# A nanobody against branched-chain-amino-acid aminotransferase-like protein 2

The starting design is a nanobody, a single antibody domain, that rests all three of its binding loops (CDR1, CDR2 and CDR3) on the target, branched-chain-amino-acid aminotransferase-like protein 2. Every structure here is computed, and every effect is a model's judgment of the interface, not a measurement.

Target sequence: MSDTKRVILWTAPRCVSTAFERCMMNLKNLKAIHEPYSLPYYFGNERLSKRYISEDAIPAATYNSVGQLLQKEYDGVDCVFSKDMAYYVKGRFGIFLEDGFKDFQHTFLIRNPEKAVYSLYKASINPKLTGWDYFDPEEAGFLQLFELYNFVKKHVNPSPVVLDADDLLEAPDEIMQSYCEAIGVDHEPGMTRWEPGPVDEWDVWAGWHENVLKSSGFQRTPGKKEASNCKAACKEEVPDDVARVIKQSMSGYEAMYAQRLLPKSTAKELIS

Starting nanobody: EVQLVESGGGLVQAGGSLRLSCVASGITVSSEVLAWYRQPPGNERDWVATIYRELELIADSVKGRFTVSRDNAKNTLYLQMNSLEPEDTATYYCWDQLKRIWGQGTLVTVSS

A model of the two together, with the target as the first chain:
Amino acid sequence: MSDTKRVILWTAPRCVSTAFERCMMNLKNLKAIHEPYSLPYYFGNERLSKRYISEDAIPAATYNSVGQLLQKEYDGVDCVFSKDMAYYVKGRFGIFLEDGFKDFQHTFLIRNPEKAVYSLYKASINPKLTGWDYFDPEEAGFLQLFELYNFVKKHVNPSPVVLDADDLLEAPDEIMQSYCEAIGVDHEPGMTRWEPGPVDEWDVWAGWHENVLKSSGFQRTPGKKEASNCKAACKEEVPDDVARVIKQSMSGYEAMYAQRLLPKSTAKELIS
Amino acid sequence: EVQLVESGGGLVQAGGSLRLSCVASGITVSSEVLAWYRQPPGNERDWVATIYRELELIADSVKGRFTVSRDNAKNTLYLQMNSLEPEDTATYYCWDQLKRIWGQGTLVTVSS
């Protein structure tokens, strides 16, 4: 009988998930594993990505090897927490019905695709920062996130935990408290703060995580004014494939958003 | 500039052990997808082992005899080779998958 809780936070790029992961790393007796499904998705013989297709595949980098990593017993660990992208497991959701995954909790972090996909596009064409020089619509990830959410809802848990990244940014302590309660781990009131500096495990993707590495925690963002400062750059010129992906992603996002965990203060108002 | 420098190769009798080192500069070993390959004389380069975070992947042909590890403080990747066989004779290379950079190699010769 394993008392270890095993939780996966599924997300799409640019949903503030690395800051979420950094938050979880502050919990006692929790092991955080950063995007382990990226290895078979990009570099194994089973890979779907074209980005590194010219490289020799790593023969043992398989979805099964990642499953073994996630299911492993870790001494002194009460919770194994993994943050990962739903698009890495496209076409393979059935893995999560196998016996080794039966006790896993599947949780979801979303963000408005207008913000997230645009941010991904900009990062994808910034080779100095990310090493990438083109946008791949498959890496937007919101369609796969919604598909995985529906798969989990149908086969595993009729009410999967969903969090919105903008809610998280606005009320990080309340959202993290709600999340910890929902997955059955002890909340730590200071978990939303950390010391600035490198995280060795993320160094290969550090350009993708630069803001988190320089930060000392979530900053409360009163009023959410950042959207009003978009000088129509999003409206002037995004490639057609970017615009199409944003449009295709909105309905799934809206469906999941309607089911999201609320900040404690908001949840009390709705109940009363 | 990224560099990978292997060492620890040499002549060893069958049944013996060696530990190869790959000292990295310009990268952080703990975050990379790093691998060992070997090229037997007159043959193609074969994958031996890969390390990525907590994943330690070993080729079936050497499973149980070879292990891969790293020392983050020394920025060094290791290949521990036990129960060596003449068929393990090869030049061993360190490889950074994401940077697409090879080391210069270190020769291992296993004599009967």

Numbering is sequential along each chain and follows no antibody scheme. In CDR1, T28, S30 and S31 hydrogen-bond to the target's acidic stretch from D200 to V204. In CDR2, Y52 and L55 lie against target helix residues L39 and L69, while E54 forms a salt bridge with target K31. CDR3 sets L98 against target F43 and V204 and pairs R100 with target E55. The nanobody's framework adds W47, which covers the target loop from I58 to A60.

## The polar contacts and the patch around target F43

The first mutant combines Y52F in CDR2 with Q97R in CDR3. If tested, it should come out about level with the starting design. F52 keeps a ring against target L39, suggesting that the tyrosine hydroxyl is dispensable here. R97 retains glutamine's contacts and adds a salt bridge to target E55. Packing is lost at binder E32, V33 and E54, however, which may offset the new charge pair.

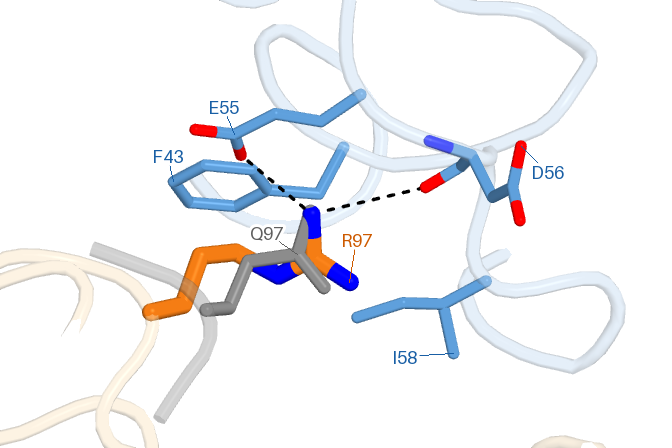
Q97R beside target F43, E55, D56 and I58, with the old side chain gray, the new one orange and target residues blue. Only one of the repeated predictions is pictured each time, with dashes for its possible hydrogen bonds; some don't hold up in repeat predictions, and the text doesn't count them.

The CDR1 edit S30N leaves predicted affinity about as it is. Serine hydrogen-bonds to the backbone of target D200, whereas asparagine simply rests against that residue. The hydrogen bond therefore seems to contribute little in this setting.

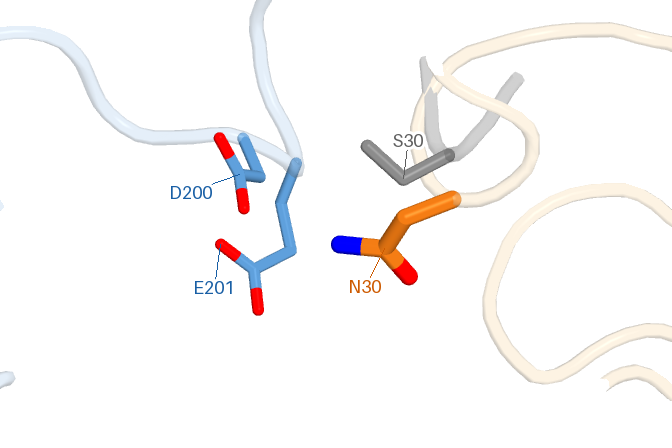
S30N beside target D200 and E201.

With S30Y and R53L in place, the nanobody is expected to bind much as before. Y30 trades serine's hydrogen bond for packing against target D200 and E201. In CDR2, L53 touches target H34 and E201 but cannot make arginine's hydrogen bonds to their backbones. The new packing, along with a new bond from binder S31 to the backbone of target D203, may make up for the losses.

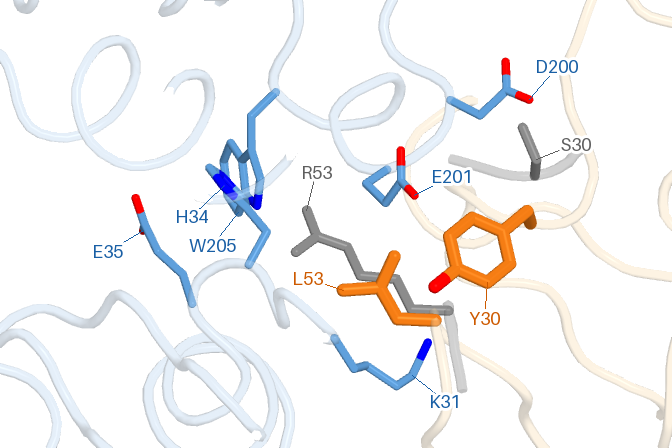
S30Y and R53L among target K31, H34, E35, D200, E201 and W205.

On this prediction, L98M in CDR3 would make binding little different. Leucine contacts target F43 and V204, while methionine contacts F43 and W205. One medium-sized nonpolar side chain appears to stand in for another on this hydrophobic patch.

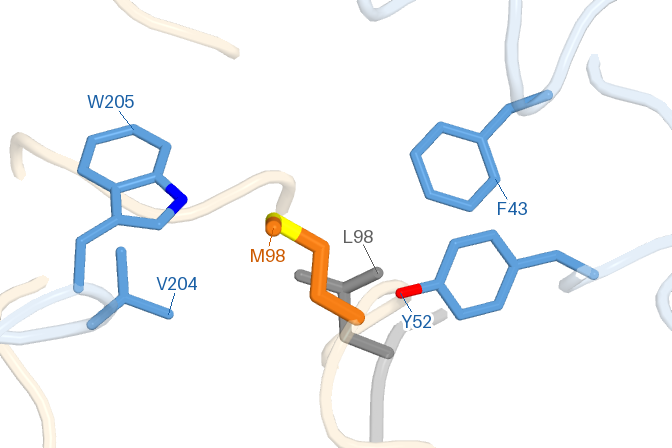
L98M with target F43, Y52, V204 and W205.

If L98T is tested, it should fall behind the starting design. The model no longer places the nanobody reliably, so the new contacts are unknown. Threonine is shorter and more polar than leucine, and plausibly covers target F43 and V204 less well.

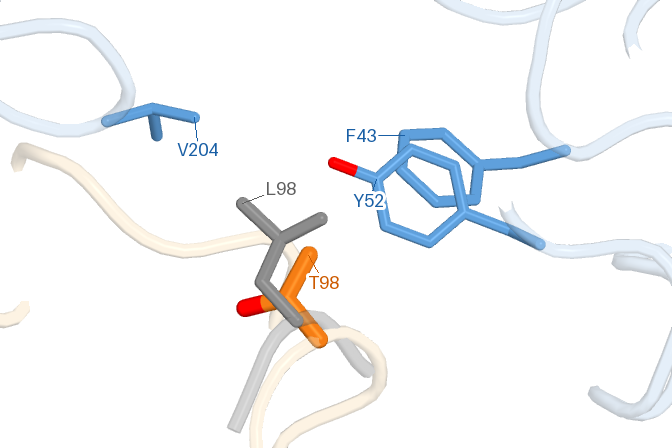
L98T with target F43, Y52 and V204.

Pairing Y52D with R100K weakens predicted affinity. Originally, binder Y52 lies against target L39 and R100 pairs with target E55; the mutant has no dependable placement. Lysine keeps the positive charge, whereas aspartate replaces a ring with a charge beside a leucine. That makes Y52D the likelier cause, though neither edit is isolated.

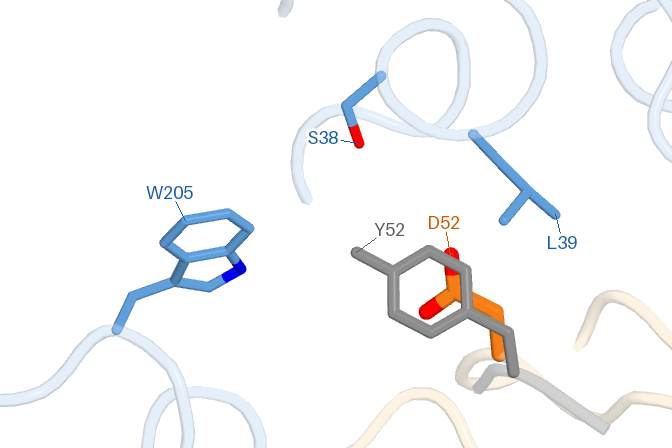
Y52D near target S38, L39 and W205.

Once T28S and R53L are introduced, the nanobody should bind about as before. S28 still hydrogen-bonds to target D203, now through its own backbone, and leans on D200. L53 only grazes target I33, H34 and P36. Two mutants have now lost the arginine's hydrogen bonds at no clear cost, so those bonds seem inessential.

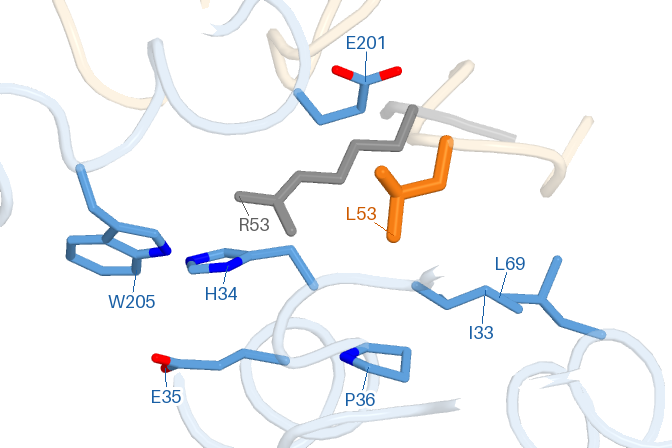
R53L among target I33, H34, E35, P36, L69, E201 and W205.

By the model's estimate, S30A with L98F would make binding stronger. A30 gives up the hydrogen bond to target D200 but stays in contact. F98 meets the same target residues as leucine, F43 and V204, while binder V33, W47 and Q97 each lose some packing. A broad aromatic ring may suit the hydrophobic patch better, although the credit cannot be divided between the edits. Both are carried forward in the best design so far.

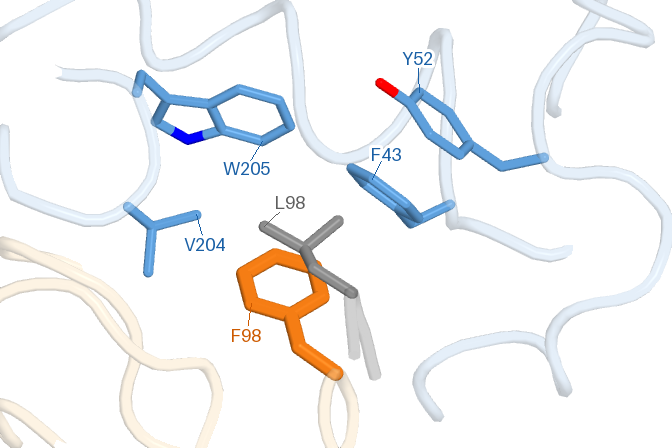
L98F with target F43, Y52, V204 and W205.

## Around target V204 and the helix leucines

A mutant carrying S31H and E54D should come out far behind the best design so far. Before the edits, S31 nestles against target D203 and V204 and hydrogen-bonds to the V204 backbone, while E54 touches target I33 and L69. Afterwards, the model finds no convincing arrangement. Histidine may be too bulky for serine's place, but this pair alone cannot show it.

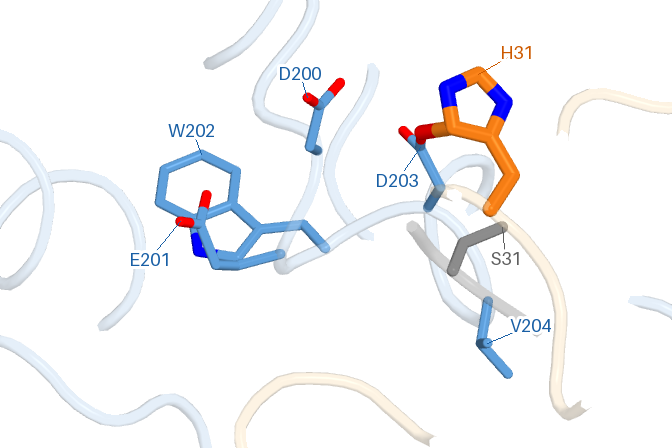
S31H beside the target stretch from D200 to V204.

Together, S31Y and Y52R lower the computed affinity. The nanobody shifts, and Y31 lies against target H34 and E201, without serine's bond to V204. R52 keeps contact with target L39 and exchanges tyrosine's hydrogen bond to W205 for bonds to E35 and S38, including a salt bridge with E35. Binder Q97 meanwhile loses target D56 and I58. The new polar contacts apparently do not repay the loss of the old fit.

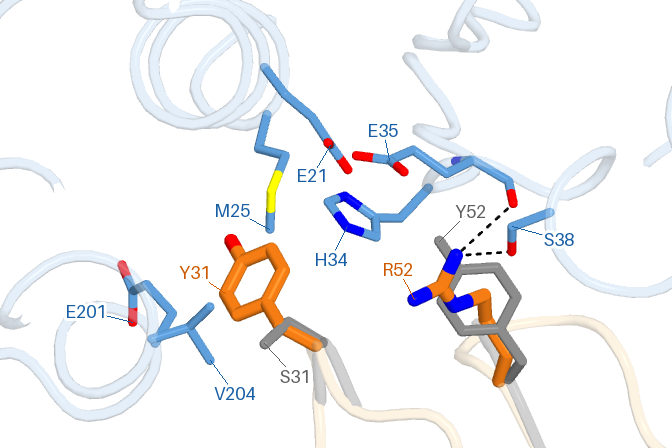
S31Y and Y52R near target H34, E35, S38, E201 and V204, with the old binder laid onto the new pose.

With V33Y and R100K, the nanobody is predicted to bind far more loosely. In the best design so far, V33 in CDR1 only brushes target I58, and R100 forms its salt bridge with target E55. The mutant's placement is too uncertain to interpret. Tyrosine may crowd the interface, or lysine may replace arginine poorly, since R100K has now appeared in two unfavorable pairs.

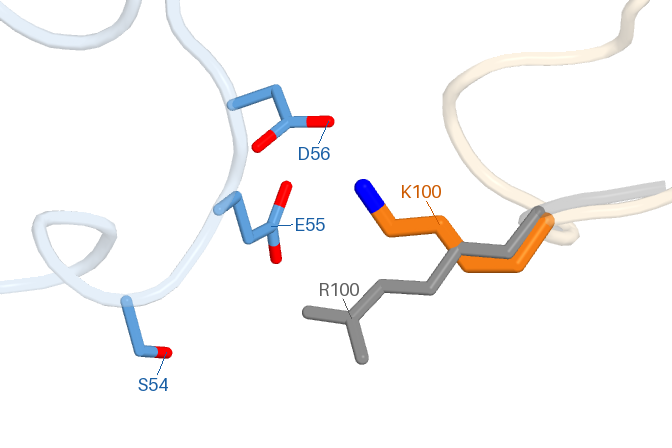
R100K beside target S54, E55 and D56.

As modelled, L55G with F98Y would make binding much weaker. L55 had covered target L39, V66 and L69, and F98 had covered target F43 and V204; no trustworthy complex emerges for the mutant. Glycine removes the side chain from one nonpolar patch, and tyrosine brings a hydroxyl to the other. Either change could be costly.

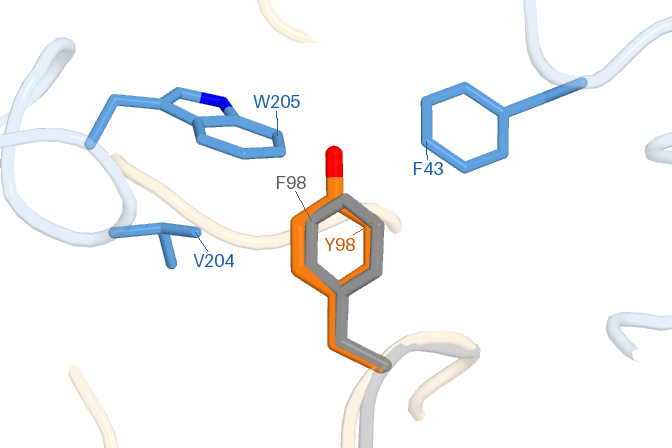
F98Y near target F43, V204 and W205, with the mutant laid onto the earlier design's pose.

If L55M is tested, it should come out ahead of the best design so far. Methionine keeps this CDR2 position against target L39, V66 and L69 and also reaches S65. Its longer, unbranched side chain probably follows the helical surface more closely while staying nonpolar. The gain belongs to this single edit, which is carried forward with S30A and L98F.

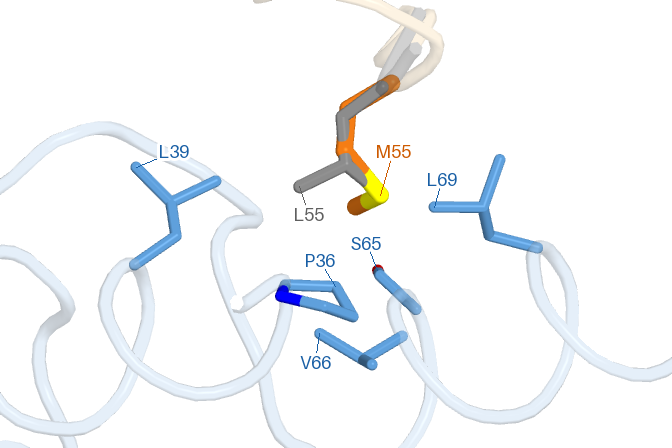
L55M among target P36, L39, S65, V66 and L69.

The edit S31Q sharply weakens predicted affinity. Serine sits against target E201, D203 and V204, with its hydrogen bond to the V204 backbone, but the glutamine mutant cannot be placed with confidence. Glutamine can also form hydrogen bonds, so polarity alone seems insufficient. The position probably needs a small side chain, which also fits the histidine and tyrosine results.

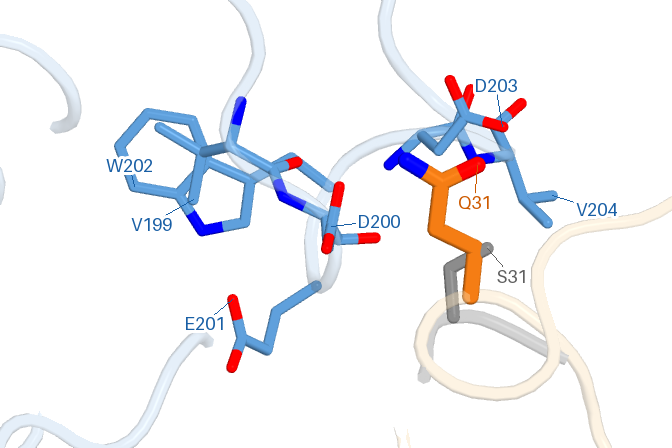
S31Q beside target V199 to V204, with the mutant laid onto the earlier design's pose.

Once S31H and V33I are made, the nanobody is expected to bind more loosely. H31 keeps only target D203 from serine's contacts, and binder T28 loses its hold on target D200 and D203. I33 touches target F43 where valine touched I58, and binder F98 gains contact with the target's own Y52. A larger residue at 31 again seems to unsettle CDR1, though V33I may contribute.

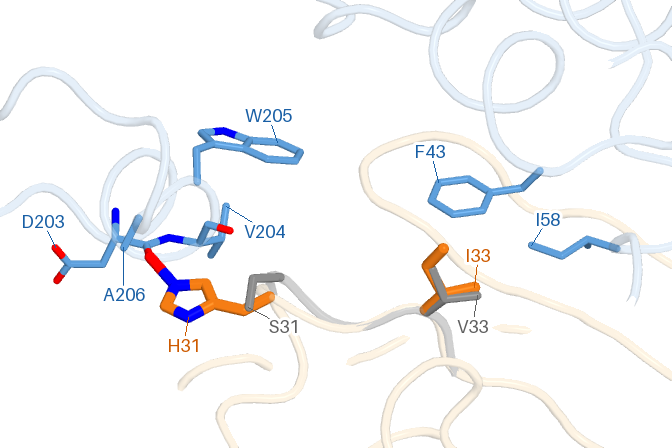
S31H and V33I near target F43, I58 and D203 to A206, with the old binder laid onto the new pose.

## The charged residues around the site

On this prediction, E54D with Q97K would make binding stronger. The shorter D54 keeps the salt bridge to target K31 and the contact with L69. K97 preserves glutamine's contacts with target I58 and the D56 backbone, and adds packing against F43 and a salt bridge to E55. Binder R53 loses its bond to target E201.

Lysine's hydrocarbon stem and charged tip suit this mixed surface. Yet arginine made the same contacts in the first mutant without a net gain, so the credit stays with the pair. Both edits join the best design so far.

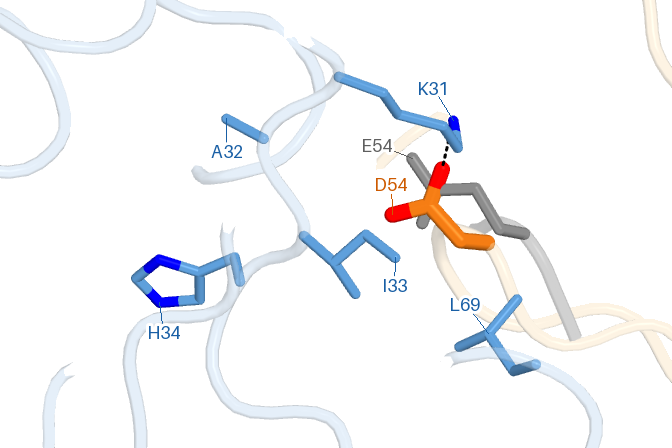
E54D beside target K31, A32, I33, H34 and L69.

If A30N is tested, it should land far behind the best design so far. Asparagine touches target D200 as alanine does, but its neighbors suffer: binder T28 loses target D203, and binder S31 loses its hydrogen bond to target V204. Asparagine was tolerated here in the starting design, so its effect seems to depend on the rest of the nanobody. The contacts do not reveal why.

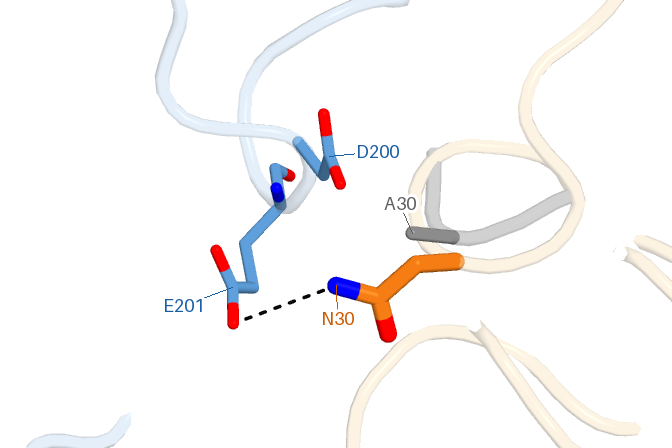
A30N beside target D200 and E201.

## The interface as a whole

The best design overall carries S30A, E54D, L55M, Q97K and L98F. It is predicted to bind far better than the starting design, and its interface is modelled with confidence.

Final nanobody: EVQLVESGGGLVQAGGSLRLSCVASGITVASEVLAWYRQPPGNERDWVATIYRDMELIADSVKGRFTVSRDNAKNTLYLQMNSLEPEDTATYYCWDKFKRIWGQGTLVTVSS

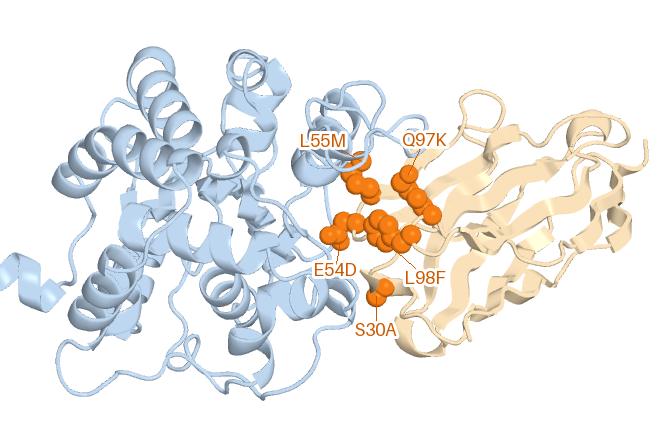
The final complex, with the target pale blue, the binder pale orange and the side chains that differ from the start as orange spheres.

The predictions favor a binder that covers two nonpolar patches. At binder position 55, methionine improves on leucine against target L39, S65, V66 and L69. Position 98 suits a sizeable hydrophobic side chain against target F43, V204 and W205, and does best with phenylalanine, introduced alongside alanine at 30. In CDR1, the favored arrangement keeps a small serine at 31 bonded to the backbone of target V204, with binder T28 bonded to target D203.

Around these contacts, the favored charges complement the target: aspartate at 54 faces target K31, while lysine at 97 and arginine at 100 face target E55. An aromatic ring at binder position 52 appears to suit target L39, and position 53 tolerates leucine in place of arginine.

The predictions argue most directly against larger residues at 31, threonine at 98 and, in the final design, asparagine at 30. A charge at 52, tyrosine at 33 or 98, glycine at 55 and lysine at 100 also look unpromising, although each was seen only alongside another edit.